The target is a DUF447 family protein from an Archaeoglobi archaeon.

Target sequence: MIEEFGIEKGIYEVIVTTKDLFNEFNAAPMGLISDESGFHFMIYTDTRTFTNIIETEELCVNFVFDPLLYVRSAFTRIPRDEFREEDGAVFLKDADAWIWGRARISEEGEPRRVDFIPEKSRIVRRVIRPVNRGFNSIIEATIHATRFILSGEERYLEWIKHHFAIVEKCGSSRDKEAMEELKKYIEDFSE

The starting design is a helical minibinder of 63 residues: LPGNLTPQEAYRRLAAAAEDVDDYLERLEEYAQELEERGSPADLRLARFLREQVFWKRRAMAN

Predicted structure:
């Protein structure tokens, strides 16, 4: 089943969806690490993602290629109407595919290692996605922005400016829309 | 509640009894306090898990 996704050894940017014991849903971007031992995440313990995983021991991996949804998942609460449920799995309606399974939490560490054991998956749409440097630069700029918010280091702003230039040159209209929204989030946290 | 629950069993039972997330967190704290008063090594370990989850969940909700 998961072999159809072509996941090799590496780190893949995904959106993880979780729920708590009160059916409140959460979405957050993170790196899915694939190595010889399987799949895992490194998750900070002060996040909704982690506290939901503590309670349910479940998560869903979403393959998302909408740059605006990716940016929003990093900085905002995603509205409930963006989620769907299927047999206990909670996933994003606009994902190209999703993988649901169990989470096995390591006893210590910060960020905490969480092993992911896939149990079911669904390919929602089979779309060939040519590489777009503008889309890739939205991903990179979003990561730098989250690190800027944590650290305050100005070097992240310089790297974000570099990526915004690539978005202007190479990005789709949706990538440019995501860039404008990301600029607003950066300004809000800087002030 | 019994003193030999896993943390996940405690979360599920207390969530099922609670009216909302705030009530759930209060119930976790109350149960942790009862476990601390019992004082066995197993009770104290479970109480620590419950108190850590309350702490992290409140921080996450504030974000």
């Amino acid at each position: 089943m998961i072999e159809e996704f072509g996941i090799e050894k590496g780190i893949y940017e995904v959106i993880v969806t979780t729920k708590d014991l009160f059916n409140e849903f959460n979405a957050a971007p993170m790196g899915l690490i694939s190595d010889e031992s399987g799949f895992h995440f490194m998750i900070y313990t002060d996040t909704r993602t982690f506290t939901n995983i503590i309670e349910t021991e479940e998560l869903c991996v979403n393959f998302v290629f909408d740059p605006l949804l990716y940016v929003r998942s990093a900085f905002t609460r995603i509205p409930r109407d963006e989620f769907r449920e299927e047999d206990g799995a909670v996933f994003l309606k606009d994902a190209d595919a999703w993988i649901w399974g169990r989470a096995r939490i390591s006893e210590e560490g910060e960020p905490r290692r969480v092993d992911f054991i896939p149990e079911k998956s669904r390919i929602v749409r089979r779309v060939i996605r040519p590489v777009n440097r503008g889309f890739n630069s939205i991903i990179e700029a979003t990561i730098h922005a989250t690190r800027f918010i944590l650290s305050g280091e100005e070097r992240y702003l310089e790297w974000i400016k570099h990526h915004f230039a690539i978005v202007e040159k190479c990005g789709s209209s949706r990538d440019k829309e995501a860039m404008e929204e990301l600029k607003k989030y950066i300004e809000d946290f800087s002030e | 509640l019994p003193g030999n629950l896993t943390p996940q069993e405690a979360y599920r039972r207390l969530a099922a009894a609670a009216e909302d997330v705030d009530d759930y967190l209060e119930r976790l704290e109350e149960y942790a306090q009862e476990l601390e008063e019992r004082g066995s090594p197993a009770d104290l370990r479970l109480a620590r898990f419950l108190r850590e989850q309350v702490f992290w969940k409140r921080r996450a909700m504030a974000n």

The site centres on a target helix running from Arg48 to Thr56, flanked by loops that carry Asp46 and Glu57. Nearby lie the target's Asp20 and a hydrophobic loop bearing Leu21 and Phe22. Every structure and binding outcome here comes from computation, with nothing measured. Each mutant is built on and compared with the template, the best design so far.

Q: Binder Ala15, in helix 1, rests against target Leu21 and Phe22. Does binding get worse or better with A15W?

A: Far worse, the prediction says. No reliable bound arrangement emerges, probably because tryptophan cannot fit where a methyl group meets the target loop.

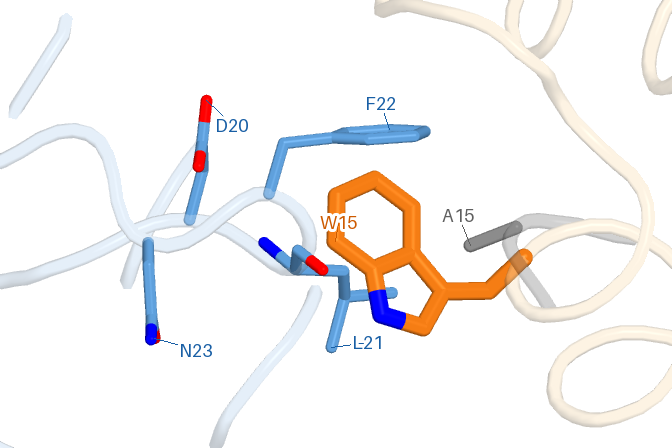
A15W laid onto the template's pose near target Leu21 and Phe22, with the old side chain gray, the new one orange and target residues blue. Here and below, any dashes link polar atoms that lie close in one sampled model; the text goes by what most predictions agree on, which may be fewer bonds.

Q: Binder Val21, in helix 2, touches target Phe22. Ala60, in the binder's tail, lies against target Thr47 and Arg48, with a backbone hydrogen bond to the latter. V21I plus A60W: good idea or bad idea?

A: Bad idea; predicted binding drops. Ile21 only grazes target Asp20 and Phe22, while Trp60 leans on Arg48 without the hydrogen bond. Binder Phe49 gains contacts, but binder Gln53 loses its bond to target Thr51. The added bulk may shift the binder, though either mutation could be responsible.

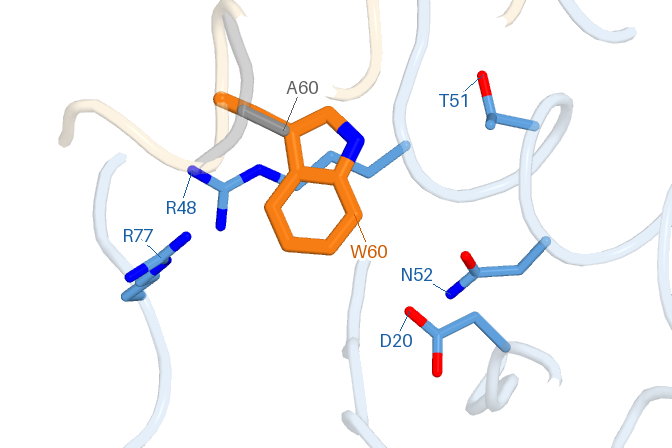
A60W near target Arg48, Thr51 and Asn52, with the old binder laid onto the new pose.

Q: Briefly: V21K, which puts a charge at the binder's valine contact with target Phe22, and binding?

A: No real effect is predicted. Lys21 still lies against Phe22 and forms salt bridges with target Asp20 and Glu24. Binder Lys57, however, loses its own bridge to Asp20, so gains and losses may cancel. The template stays.

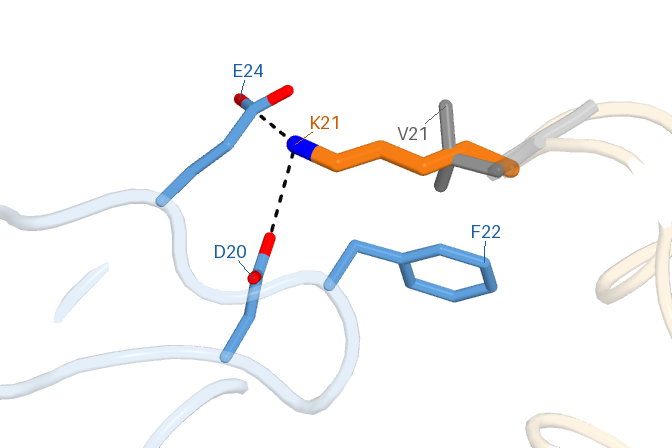
V21K with target Asp20, Phe22 and Glu24.

Q: Binder Arg12, in helix 1, brushes target Leu21. Binder Lys57, in helix 3, touches target Thr51 and forms salt bridges with Asp20 and Glu55. Is R12F with K57E bad news for binding?

A: Yes, very bad news in the prediction, which finds no dependable pose. Glutamate between acidic target residues should be repelled, although the effect of R12F cannot be separated out.

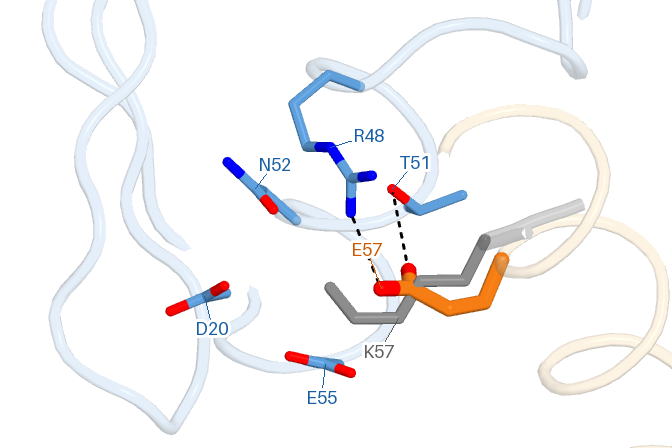
K57E with target Asp20, Thr51 and Glu55.

Q: Binder Tyr24, in helix 2, sits against target Phe22 and hydrogen-bonds to Glu55. Binder Arg59, in helix 3, pairs with target Asp46. Is binding worse or better with Y24L and R59L?

A: Much worse, as modelled, and the binder's placement becomes uncertain. Leucine can supply neither the hydrogen bond nor the salt bridge, and either loss might matter.

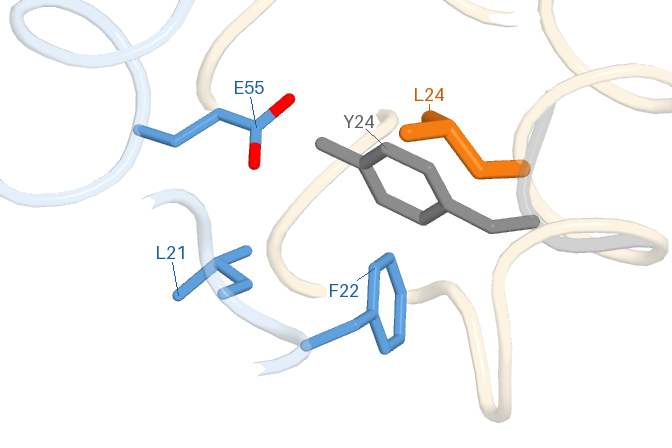
Y24L with target Leu21, Phe22 and Glu55.

Q: Binder Ala15 and Tyr24 both meet target Phe22, and also reach Leu21 and Glu55 respectively. A15I with Y24R: good idea or bad?

A: Bad idea; computed binding falls steeply, leaving no convincing complex. Arginine could in principle pair with Glu55, but it gives up the aromatic ring, and branched isoleucine may crowd the target loop.

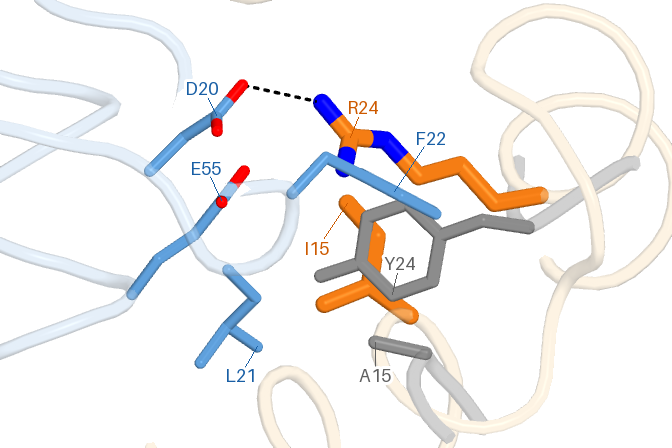
Y24R and A15I with target Asp20, Leu21, Phe22 and Glu55.

Q: Binder Ala18 and Asp20, in the loop after helix 1, make only glancing contact with target Phe22. In brief, what do A18L and D20G do to binding?

A: They are predicted to impair it severely. With no trustworthy pose, contacts cannot say why. Leucine may be too large here, or glycine may loosen the loop.

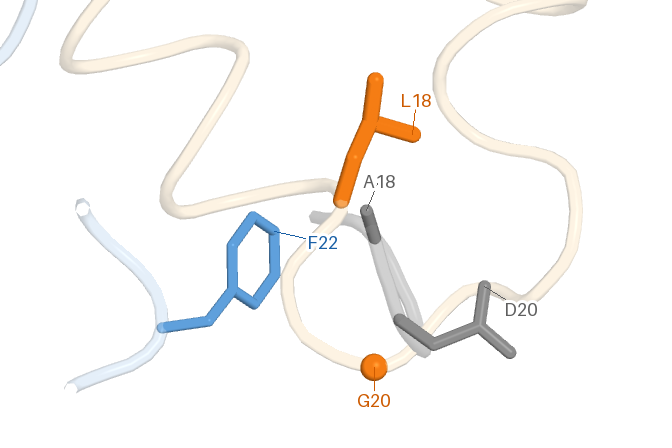
A18L and D20G laid onto the template's pose beside target Phe22.

Q: Met61, in the binder's tail, just reaches target Arg48. Is M61R bad news?

A: No, neither good nor bad for predicted binding. Arg61 also only skims Arg48, which suggests this side chain contributes little. The mutation is not kept.

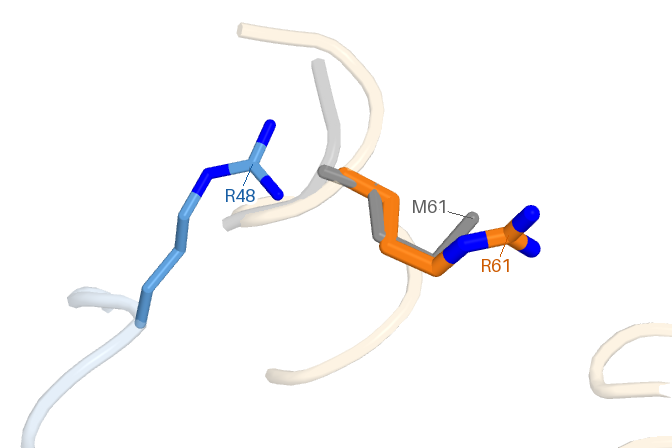
M61R beside target Arg48.

Q: K57G removes the binder side chain that bridges target Asp20 and Glu55. Does binding get worse or better?

A: Far worse, by the computation, with no settled pose. This time the mutation stands alone, so Lys57 itself matters. Glycine gives up both charge and packing, and may also weaken helix 3.

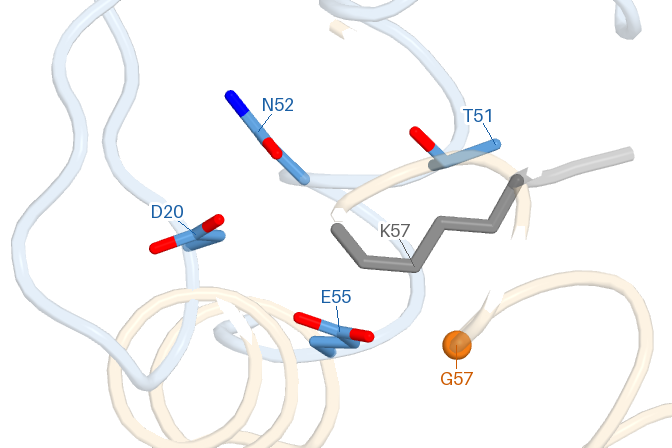
K57G laid onto the template's pose near target Asp20, Thr51 and Glu55.

Q: Binder Gln53, in helix 3, touches target Ile54 and hydrogen-bonds to Glu55 and the Thr51 backbone. Ala62, in the binder's tail, has no lasting contact. Q53R with A62E: good idea or bad?

A: Bad idea; expected binding drops sharply, and the binder cannot be placed reliably. Arginine may fit poorly against the target helix, or glutamate may be repelled by target Asp46.

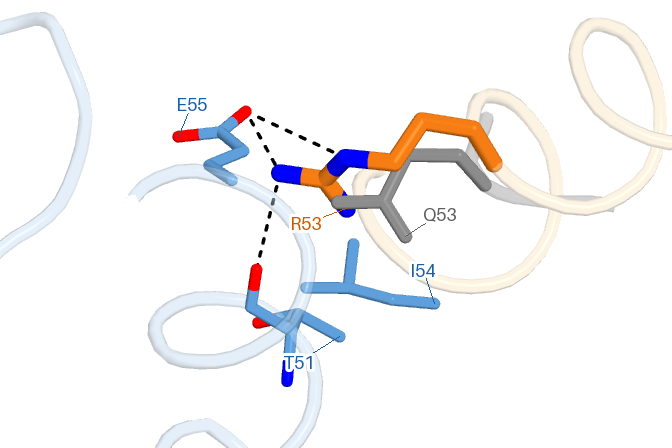
Q53R with target Thr51, Ile54 and Glu55.

Q: Binder Gln8, in helix 1, touches target Glu57 and hydrogen-bonds to the Ile54 backbone, while binder Ala62 has no steady partner. Briefly: Q8R plus A62R, and binding?

A: They improve it in the prediction, and this mutant becomes the template. Arg8 forms a salt bridge with target Glu57 and bonds to the Thr56 backbone, despite sitting near the target's positive Arg102. Arg62 pairs with target Asp46, rests on Thr47 and makes backbone-to-backbone hydrogen bonds with Asp46 and Arg48.

Binder Met61 and Asn63 gain hydrogen bonds too, although Lys57 loses its bridge to target Asp20. Matching the acidic loops and fastening the tail plausibly explain the gain, but neither mutation can be credited alone.

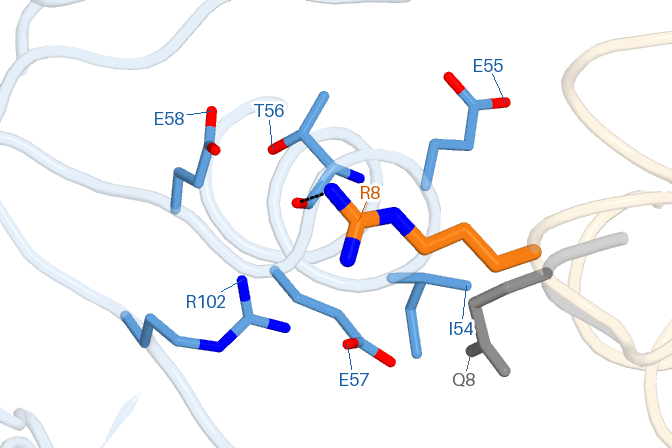
Q8R with target Ile54, Thr56, Glu57 and Arg102.

Q: In the new template, binder Tyr11 in helix 1 lies against target Ile54 and Glu55. Is Y11L bad news?

A: No, modelled binding holds about steady. Leu11 keeps the Glu55 contact, and binder Phe49 takes up contact with Ile54, perhaps compensating for the lost ring. The template keeps tyrosine.

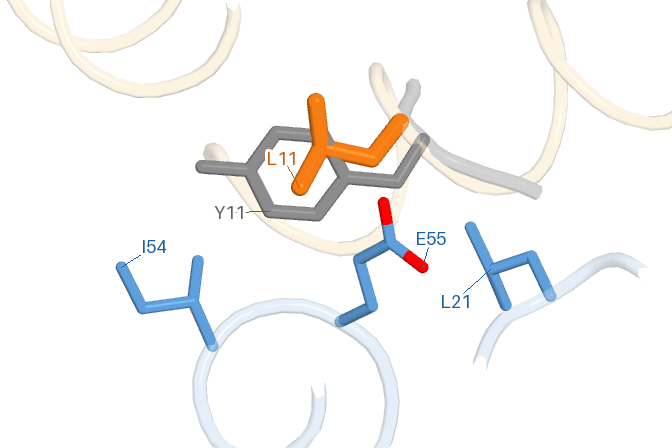
Y11L with target Leu21, Ile54 and Glu55.

Q: Binder Arg12 grazes target Leu21, while Arg62 holds the target's Asp46 to Arg48 stretch. Is binding worse or better with R12Y and R62D?

A: Far worse, according to the prediction. Tyr12 still hardly reaches Leu21, Asp62 has no stable contact, and binder Met61 loses its backbone bond to Asp46. Repulsion from Asp46 probably releases the tail, though R12Y may contribute.

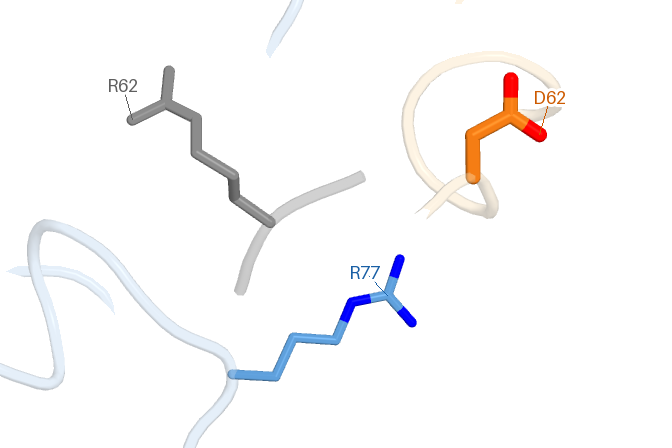
R62D with target Arg77, the old binder laid onto the new pose.

Q: Binder Arg12 and Asp20 lightly touch target Leu21 and Phe22, respectively. R12L with D20N: good idea or bad?

A: Bad idea; predicted binding falls a long way. Leu12 does settle against Leu21, and Asn20 stays at the fringe of Phe22. Farther off, binder Met61 loses its bond to target Asp46, and Arg62 its salt bridge. The local contacts do not explain this. The original charges might help maintain the binder's shape.

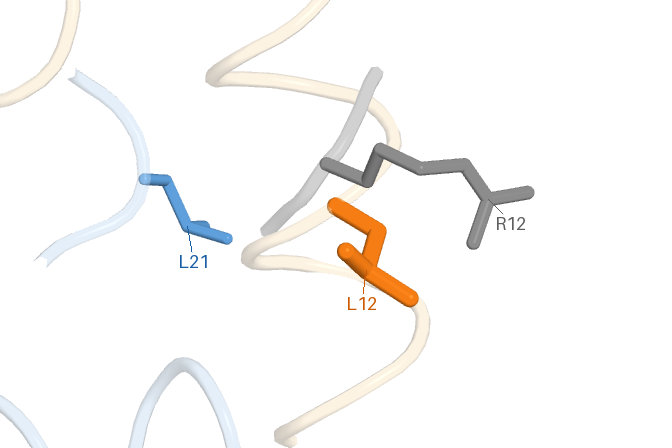
R12L beside target Leu21.

Q: Briefly: A18V, at the binder loop alanine that skims target Phe22, and binding?

A: It badly impairs computed binding, and no credible pose remains. Even a modest branched side chain seems too much for the space or for the loop's shape, which would also fit the earlier mutant containing A18L.

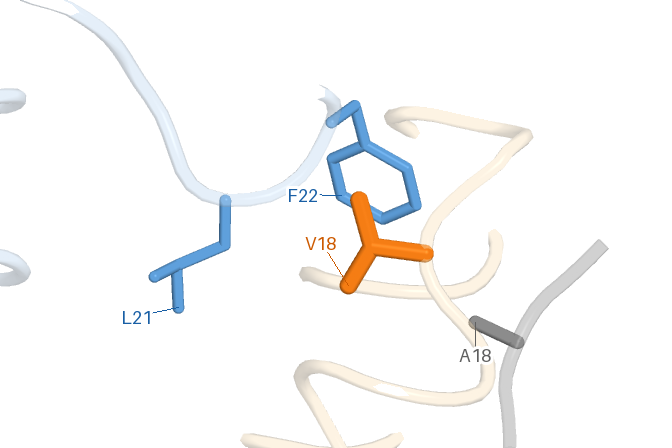
A18V laid onto the template's pose near target Leu21 and Phe22.

Q: Binder Gln53 lies against target Thr51 and Ile54, hydrogen-bonding to the Thr51 backbone and to Glu55. Is Q53F bad news for binding?

A: No, it's good news: predicted binding improves, and the mutation is kept. Phe53 spreads over Thr51, Ile54 and Glu55. Binder Lys57 switches its salt bridge from target Glu55 to Asp20, and binder Ala60 regains its backbone bond to target Arg48. Burying a broad ring apparently outweighs glutamine's hydrogen bonds, which must compete with water.

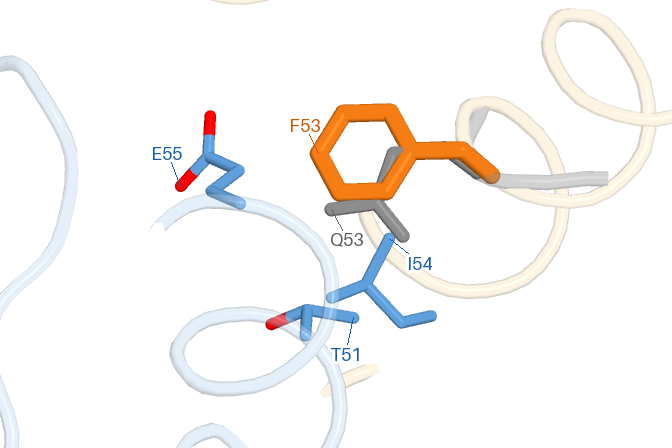
Q53F with target Thr51, Ile54 and Glu55.

The best design overall carries Q8R, Q53F and A62R. It is predicted to bind far better than the starting design, and its interface is modelled with confidence.

Final sequence: LPGNLTPREAYRRLAAAAEDVDDYLERLEEYAQELEERGSPADLRLARFLREFVFWKRRAMRN

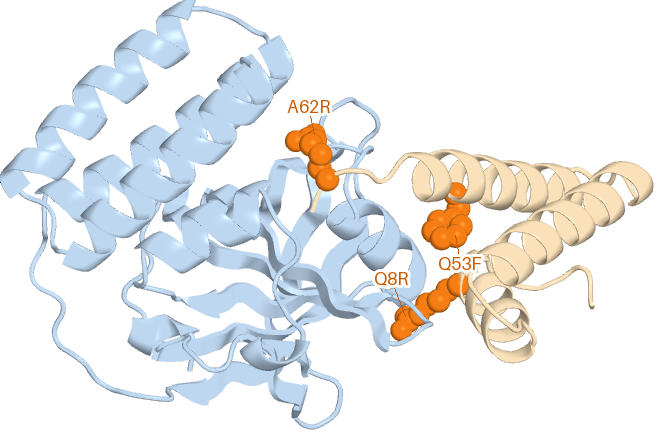
The final complex, with the target pale blue, the binder pale orange and side chains that differ from the start as orange spheres.

So what does this target want? At the centre, the predictions favor aromatic packing on the target helix: binder Phe53 over Thr51, Ile54 and Glu55, with binder Trp56 against Thr45, Phe50 and Ile54. Around that, they favor positive side chains facing the target's acids, with binder Arg8 at Glu57, Lys57 at Asp20 and Arg62 at Asp46. The arginines were only introduced together. The binder's tail, from Ala60 to Asn63, adds backbone hydrogen bonds.

Near target Leu21 and Phe22, the predictions favor keeping alanine at binder positions 15 and 18. Binder Arg12, Asp20, Tyr24, Arg59 and Ala60 also look worth keeping, though that evidence comes only from paired mutations. There is more freedom at binder positions 11, 21 and 61, which accept leucine, lysine and arginine respectively. The main things to avoid in the binder are extra bulk at 15 or 18, removal of Lys57 and, most likely, an acidic side chain at 57 or 62.